The target is the cell fate regulator YmcA from Bacillaceae.

Target sequence: MHYTDEDILAFTKGVAEKLSDLDDVQRFKAVKQTLDEHEKVKQMINQIKQLQKQAVNLQAYGKTEAAKRVDQDIDQIQQQIDALPIVEEFKQTQVDVNTILQSLVTEINQKMTDEIDTSE

Starting nanobody, numbered sequentially along the chain: QVQLVESGGGSVQAGGSLRLSCAASGSFLLINAFGWFRQAPGKEREGVAALNAVFDIAYYANSVKGRFTVSLDNAKNTVYLQMNSLKPEDTALYYCAARLSSLGGMLSVEKYEYWGQGTQVTVSA

Every structure and binding effect described here is computed, and nothing has been measured.

Step 1. Variant N52D/F55P/Y59H, set against the starting design: a large predicted loss in affinity. In the starting CDR2, F55 lies against target L35, V41, I45 and I81, while N52 and Y59 hydrogen-bond to target Q78. The variant cannot be placed reliably. Taking the aromatic ring off that hydrophobic patch is a plausible cause, though it is not isolated. The starting design remains the incumbent.

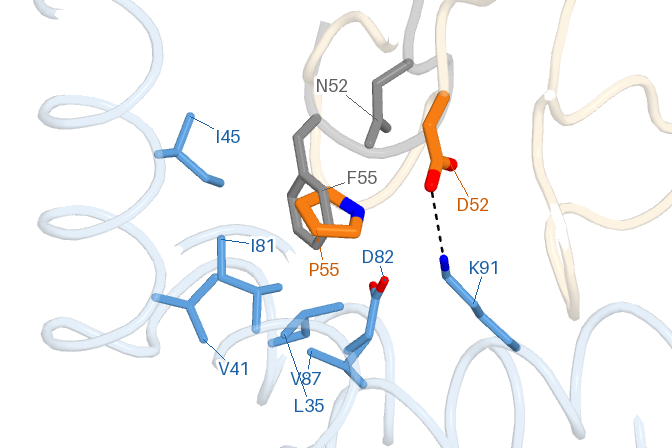
F55P and N52D near target L35, V41, I45 and I81, with old side chains gray, new ones orange and target residues blue. In every panel, a dashed line is a polar contact in that particular model; only those that persist from model to model count as bonds in the text.

Step 2. Consider N32Y/Y59H/L100N, which is predicted to worsen binding. CDR1 position 32 trades its hydrogen bond to target Q94 for one to D82, and the shorter H59 only grazes target Q78. Binder L29 also loses contact with target F28 and its backbone bond to Q94. Position 100 in CDR3 makes no lasting contact either way. The incumbent stays.

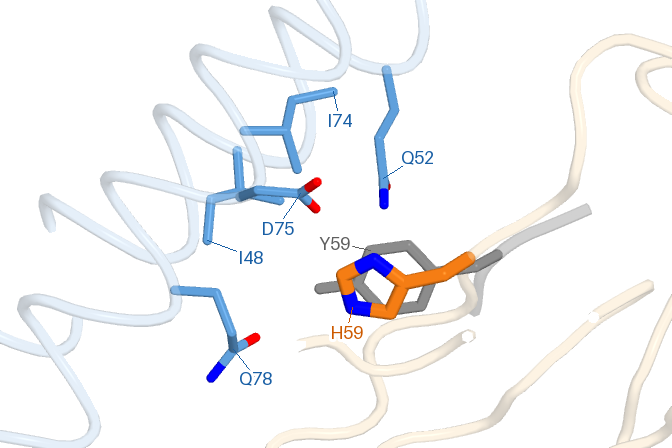
Y59H beside target Q52, I74 and Q78.

Step 3. In the L30F/A58S/S102T/L103Y variant, the modelled interaction is roughly preserved. Binder F30 reaches target F28 and V97 as its neighbor L29 lets go of them, which suggests contacts changing hands with little net gain. Binder S58 keeps the backbone bond to target Q52, and Y103 still rests on target D82. Nothing is carried forward.

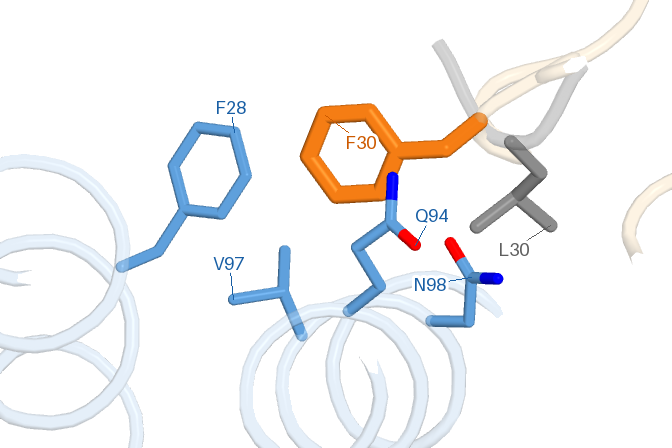
L30F near target F28, Q94 and V97, with the old binder overlaid on the new pose.

Step 4. The S27M/I57E/L100Y/L103S variant shows sharply reduced predicted binding. No dependable pose emerges, so only the old contacts offer clues. I57E puts a charge where isoleucine met the nonpolar target residues I45 and I48, and S27M removes a hydroxyl bonded to target N98. Either could contribute, and the set is dropped.

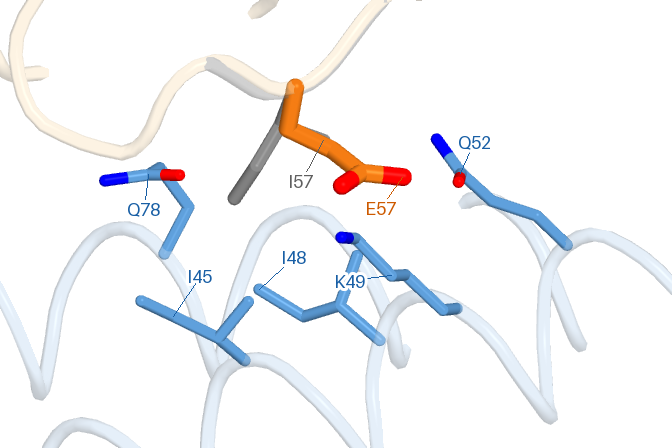
I57E near target I45 and I48, with the variant overlaid on the incumbent's pose.

Step 5. For L30F/F55H/S102N, the computed effect on binding is strongly unfavorable. The variant has no trustworthy placement. Since L30F is tolerated among the mutations of step 3, suspicion falls on F55H, which offers a smaller, more polar ring to the hydrophobic patch around target I45.

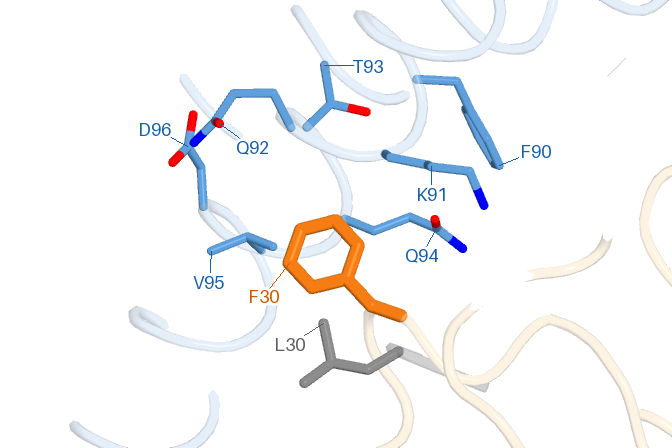
L30F near target Q94 and V95, with the variant overlaid on the incumbent's pose.

Step 6. Variant L30Q/S102P/G105D: essentially no change in predicted affinity. The pose shifts, and binder position 30 leaves target Q94, V95 and N98 for F28. Binder L29 loses part of its hold, perhaps offset by F55 reaching target V87 and framework K65 forming a salt bridge with target D71. The new CDR3 residues make little or no contact. The incumbent stays.

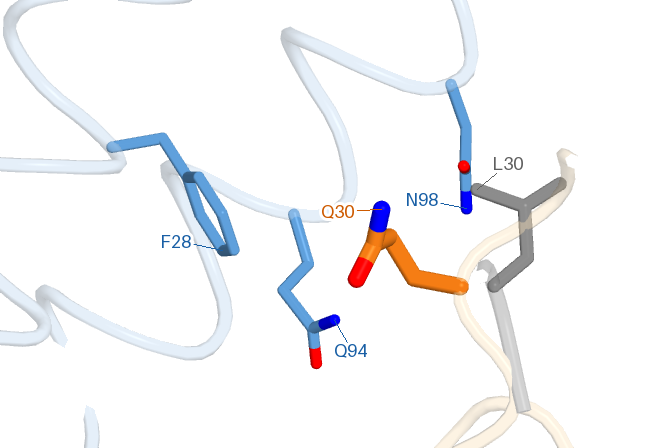
L30Q near target F28, Q94 and N98, with the old binder overlaid on the new pose.

Step 7. Consider L29M/L30P/V54P/A58P, which is expected to worsen binding greatly. No reliable complex is obtained. The prolines replace residues that touched target Q94, V95 and N98 (L30), touched target F90 (V54) and bonded to target Q52 through the backbone (A58). Proline restricts the backbone and lacks an amide hydrogen, so it may distort both CDR1 and CDR2.

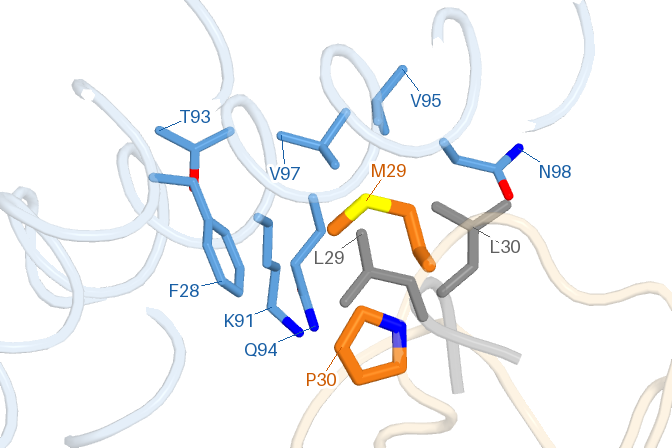
L29M and L30P near target F28, Q94 and N98, with the variant overlaid on the incumbent's pose.

Step 8. In the L29E/N32A/A58H/G104K variant, the modelled interaction is much weakened. The binder shifts, and E29 abandons the site leucine occupied among target F28, Q94, V97 and N98, probably because a carboxylate suits that partly hydrophobic surface poorly. Binder A32 loses the hydrogen bond to target Q94, while H58 retains the backbone bond to target Q52.

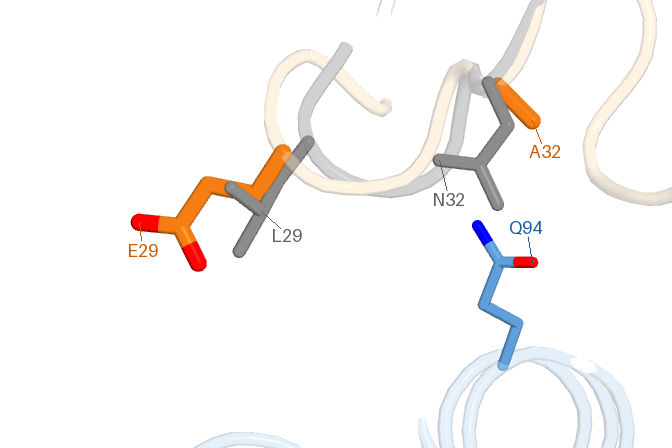
L29E and N32A near target Q94, with the old binder overlaid on the new pose.

Step 9. The L29F/A58E/L100G/G104S variant shows improved predicted binding. Binder F29 gives up a backbone bond to target Q94 but covers all of leucine's site and extends to target L101. In CDR3, S104 gains a backbone bond to target D82 and L103 settles against target I81. Binder D56 also bonds to target K49. The larger ring plausibly helps, though no mutation is tested alone. This variant becomes the incumbent.

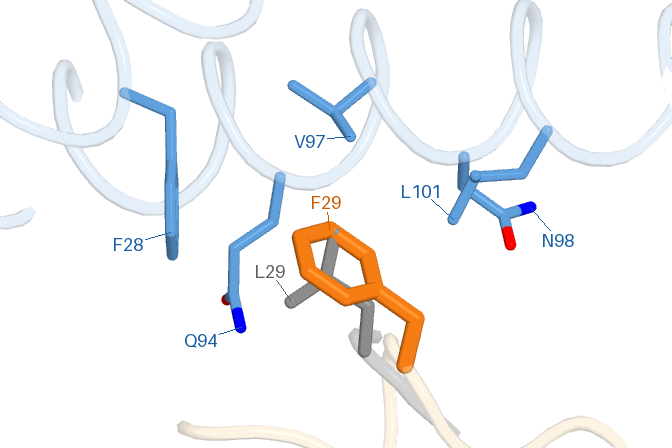
L29F among target F28, Q94, V97, N98 and L101.

Step 10. For F29L/S104G/V109T, the computed effect on binding is unfavorable. Binder L29 recovers its backbone bond to target Q94 but falls short of L101, and G104 loses the bond to target D82. Position 109 stays off the interface. This points to F29, S104 or both as useful, and both are retained.

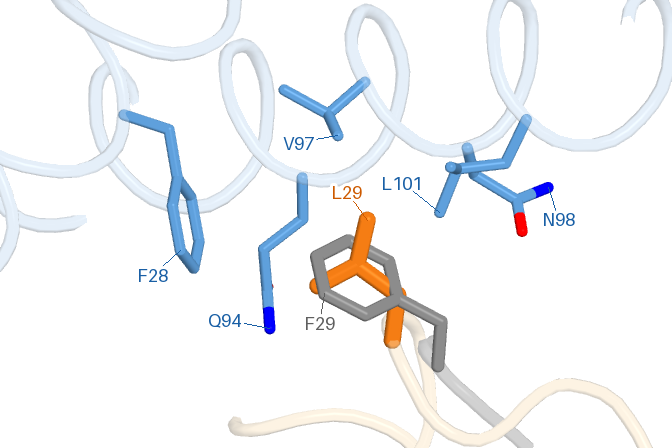
F29L beside target F28, V97 and L101.

Step 11. Variant N32T/D56N/L103F: a predicted loss in affinity. Binder T32 loses the hydrogen bond to target Q94, and N56 the backbone bond to target K49. The bulkier F103 holds target D82 but leaves Q78 and I81. With losses in every CDR, the cost cannot be assigned to one mutation.

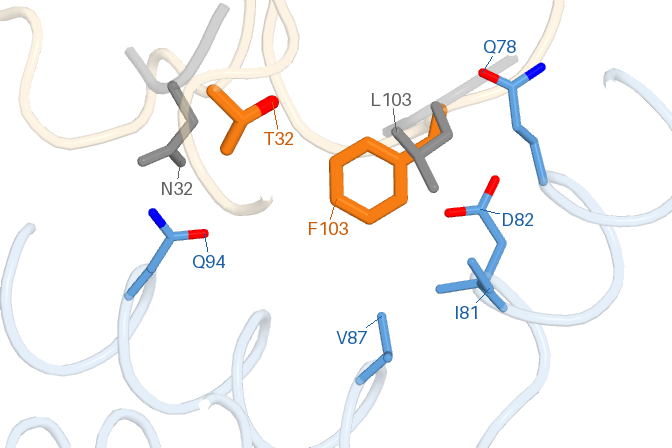
L103F and N32T near target Q78, I81, D82 and Q94.

Step 12. Consider S102G/S108A/V109T, which is predicted to improve binding. The contacts do not explain it: position 102 gives up the hydrogen bond that the incumbent's serine makes to target D82, and positions 108 and 109 have no lasting contact. Glycine might let CDR3 adopt a less strained shape. All three mutations pass into the new incumbent.

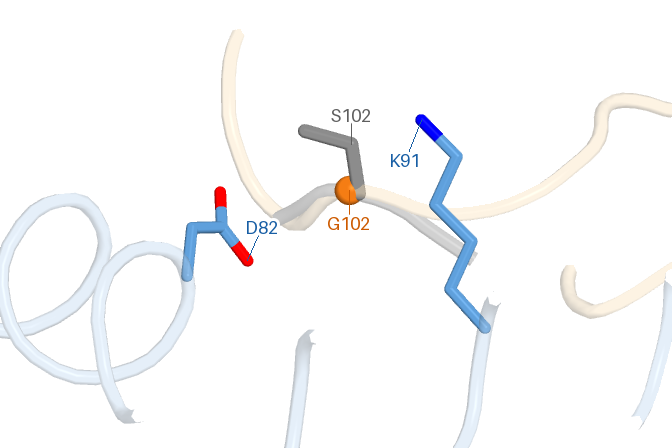
S102G near target D82 and K91.

Step 13. In the I31Y/F55Y/S101Q/L103S variant, the modelled interaction is weakened. Binder Y55 keeps target I45 and I81 but loses L35, V41 and V87, suggesting that the patch accommodates a hydroxyl poorly. Binder S103 hydrogen-bonds to target D82 but no longer covers Q78 and I81. The incumbent stays.

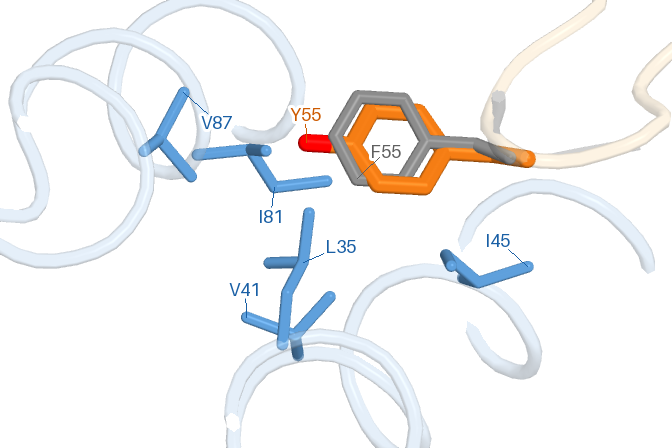
F55Y among target L35, V41, I45, I81 and V87.

Step 14. The F29L/I31V/E58K/L103F variant shows reduced predicted binding. Earlier losses recur: binder L29 misses target L101, and F103 leaves target Q78 and I81. Position 58 keeps its bond to target Q52 despite the charge reversal, as fits a contact made by the backbone.

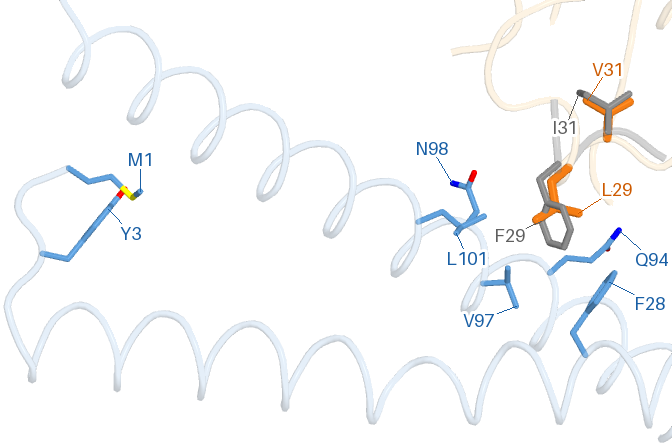
F29L and I31V near target Y3, F28, V97 and L101.

Step 15. For F29Y/I57S/E58T, the computed effect on binding is strongly unfavorable. Binder Y29 still reaches target F28, V97 and L101, though not N98, and T58 still bonds to target Q52. The small, polar S57 loses target I45 and I48 altogether, and neighboring D56 releases target K49. The uncovered isoleucines are the likeliest explanation.

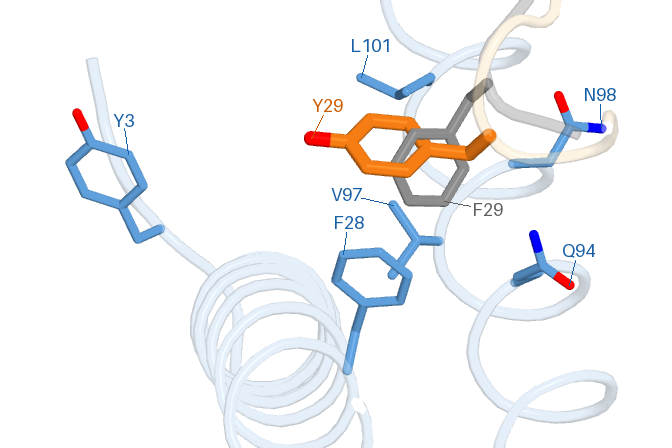
F29Y beside target F28, Q94, V97 and L101.

Step 16. Variant F28I/L30F/F34I/I57L: little change in predicted affinity. Binder L57 still covers target I45 and I48 and also touches K49, so a similar aliphatic side chain seems to serve. Binder F30 retains only target N98, while binder positions 28 and 34 stay out of contact. None of the mutations is kept.

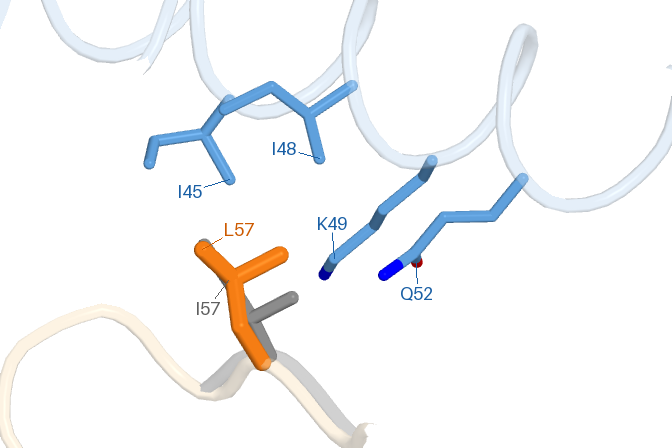
I57L beside target I45, I48 and K49.

Step 17. Consider F55L/I57W/S101D, which is expected to worsen binding greatly. Binder W57 adds contact with target Q78 and I81, and D101 forms a salt bridge with target K91. However, the smaller L55 loses target I81 and V87, and binder Y59 loses its hydrogen bond to target Q78, possibly crowded by the tryptophan. The new contacts apparently do not make up for the old.

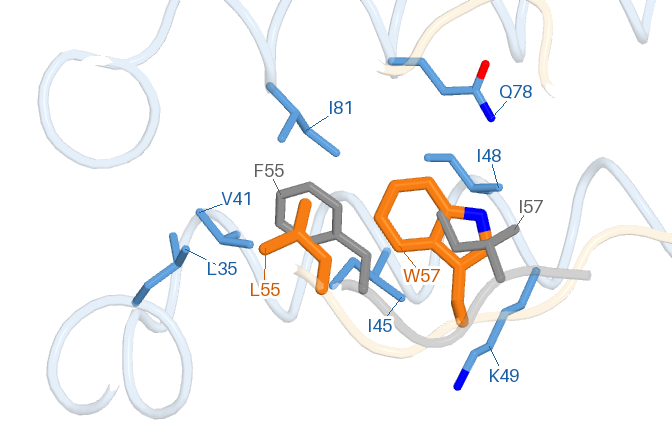
F55L and I57W among target L35, V41, I45, I48, Q78 and I81.

Step 18. In the F29H/A53S/S101N variant, the modelled interaction is much weakened. Binder H29 hydrogen-bonds to target N98 and touches L101 but loses F28, Q94 and V97, which suggests that this site needs hydrophobicity as well as reach. Binder N101 only brushes target K91, and S53 makes no lasting contact. The incumbent stays.

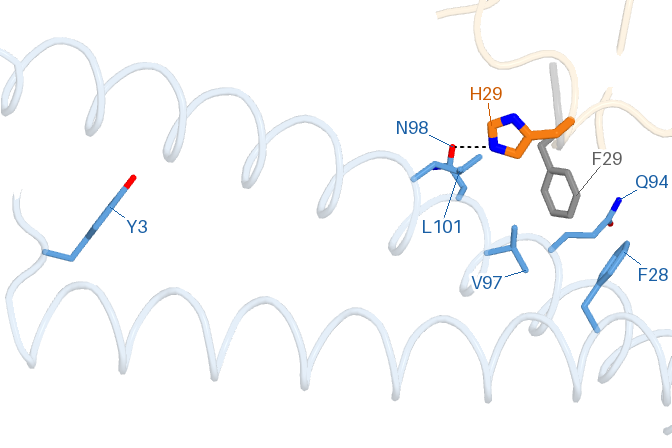
F29H beside target F28, V97, N98 and L101.

The best design is the incumbent from step 12, which carries L29F, A58E, L100G, S102G, G104S, S108A and V109T. It is predicted to bind far better than the starting nanobody, and its interface is modelled with confidence.

Final sequence: QVQLVESGGGSVQAGGSLRLSCAASGSFFLINAFGWFRQAPGKEREGVAALNAVFDIEYYANSVKGRFTVSLDNAKNTVYLQMNSLKPEDTALYYCAARGSGLSGMLATEKYEYWGQGTQVTVSA

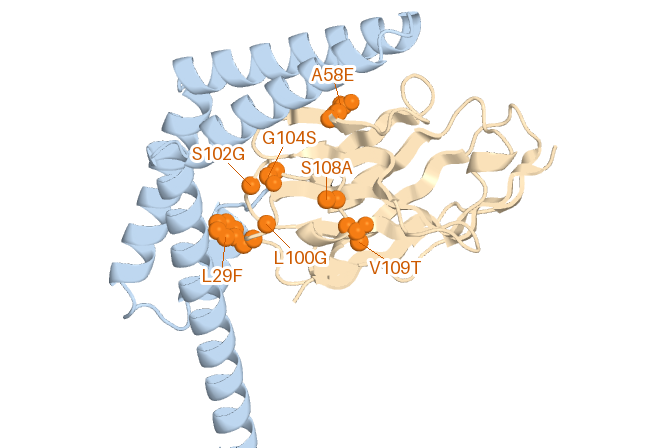
The final complex, with the target pale blue, the binder pale orange and side chains that differ from the start as orange spheres.

The predictions favor a binder that covers two largely hydrophobic areas on YmcA's helices, although each preference is inferred from mutations made in groups. In CDR1, phenylalanine at 29 spans target F28, Q94, V97, N98 and L101. Leucine has less reach there, and glutamate, histidine and tyrosine appear only in much poorer variants. In CDR2, phenylalanine at 55 covers target L35, V41, I45, I81 and V87, while isoleucine or leucine at 57 covers target I45 and I48.

Around these anchors, the predictions favor leucine at 103 against target Q78 and I81, and hydrogen bonds from binder N32 to target Q94 and from binder Y59 to target Q78. Position 30 tolerates phenylalanine or glutamine, and position 58 keeps its backbone bond with varied side chains. The changes to avoid are polar or charged residues at 29, 55 and 57, prolines at the contact positions of CDR1 and CDR2, and new hydrogen bonds or salt bridges that come at the expense of hydrophobic contact.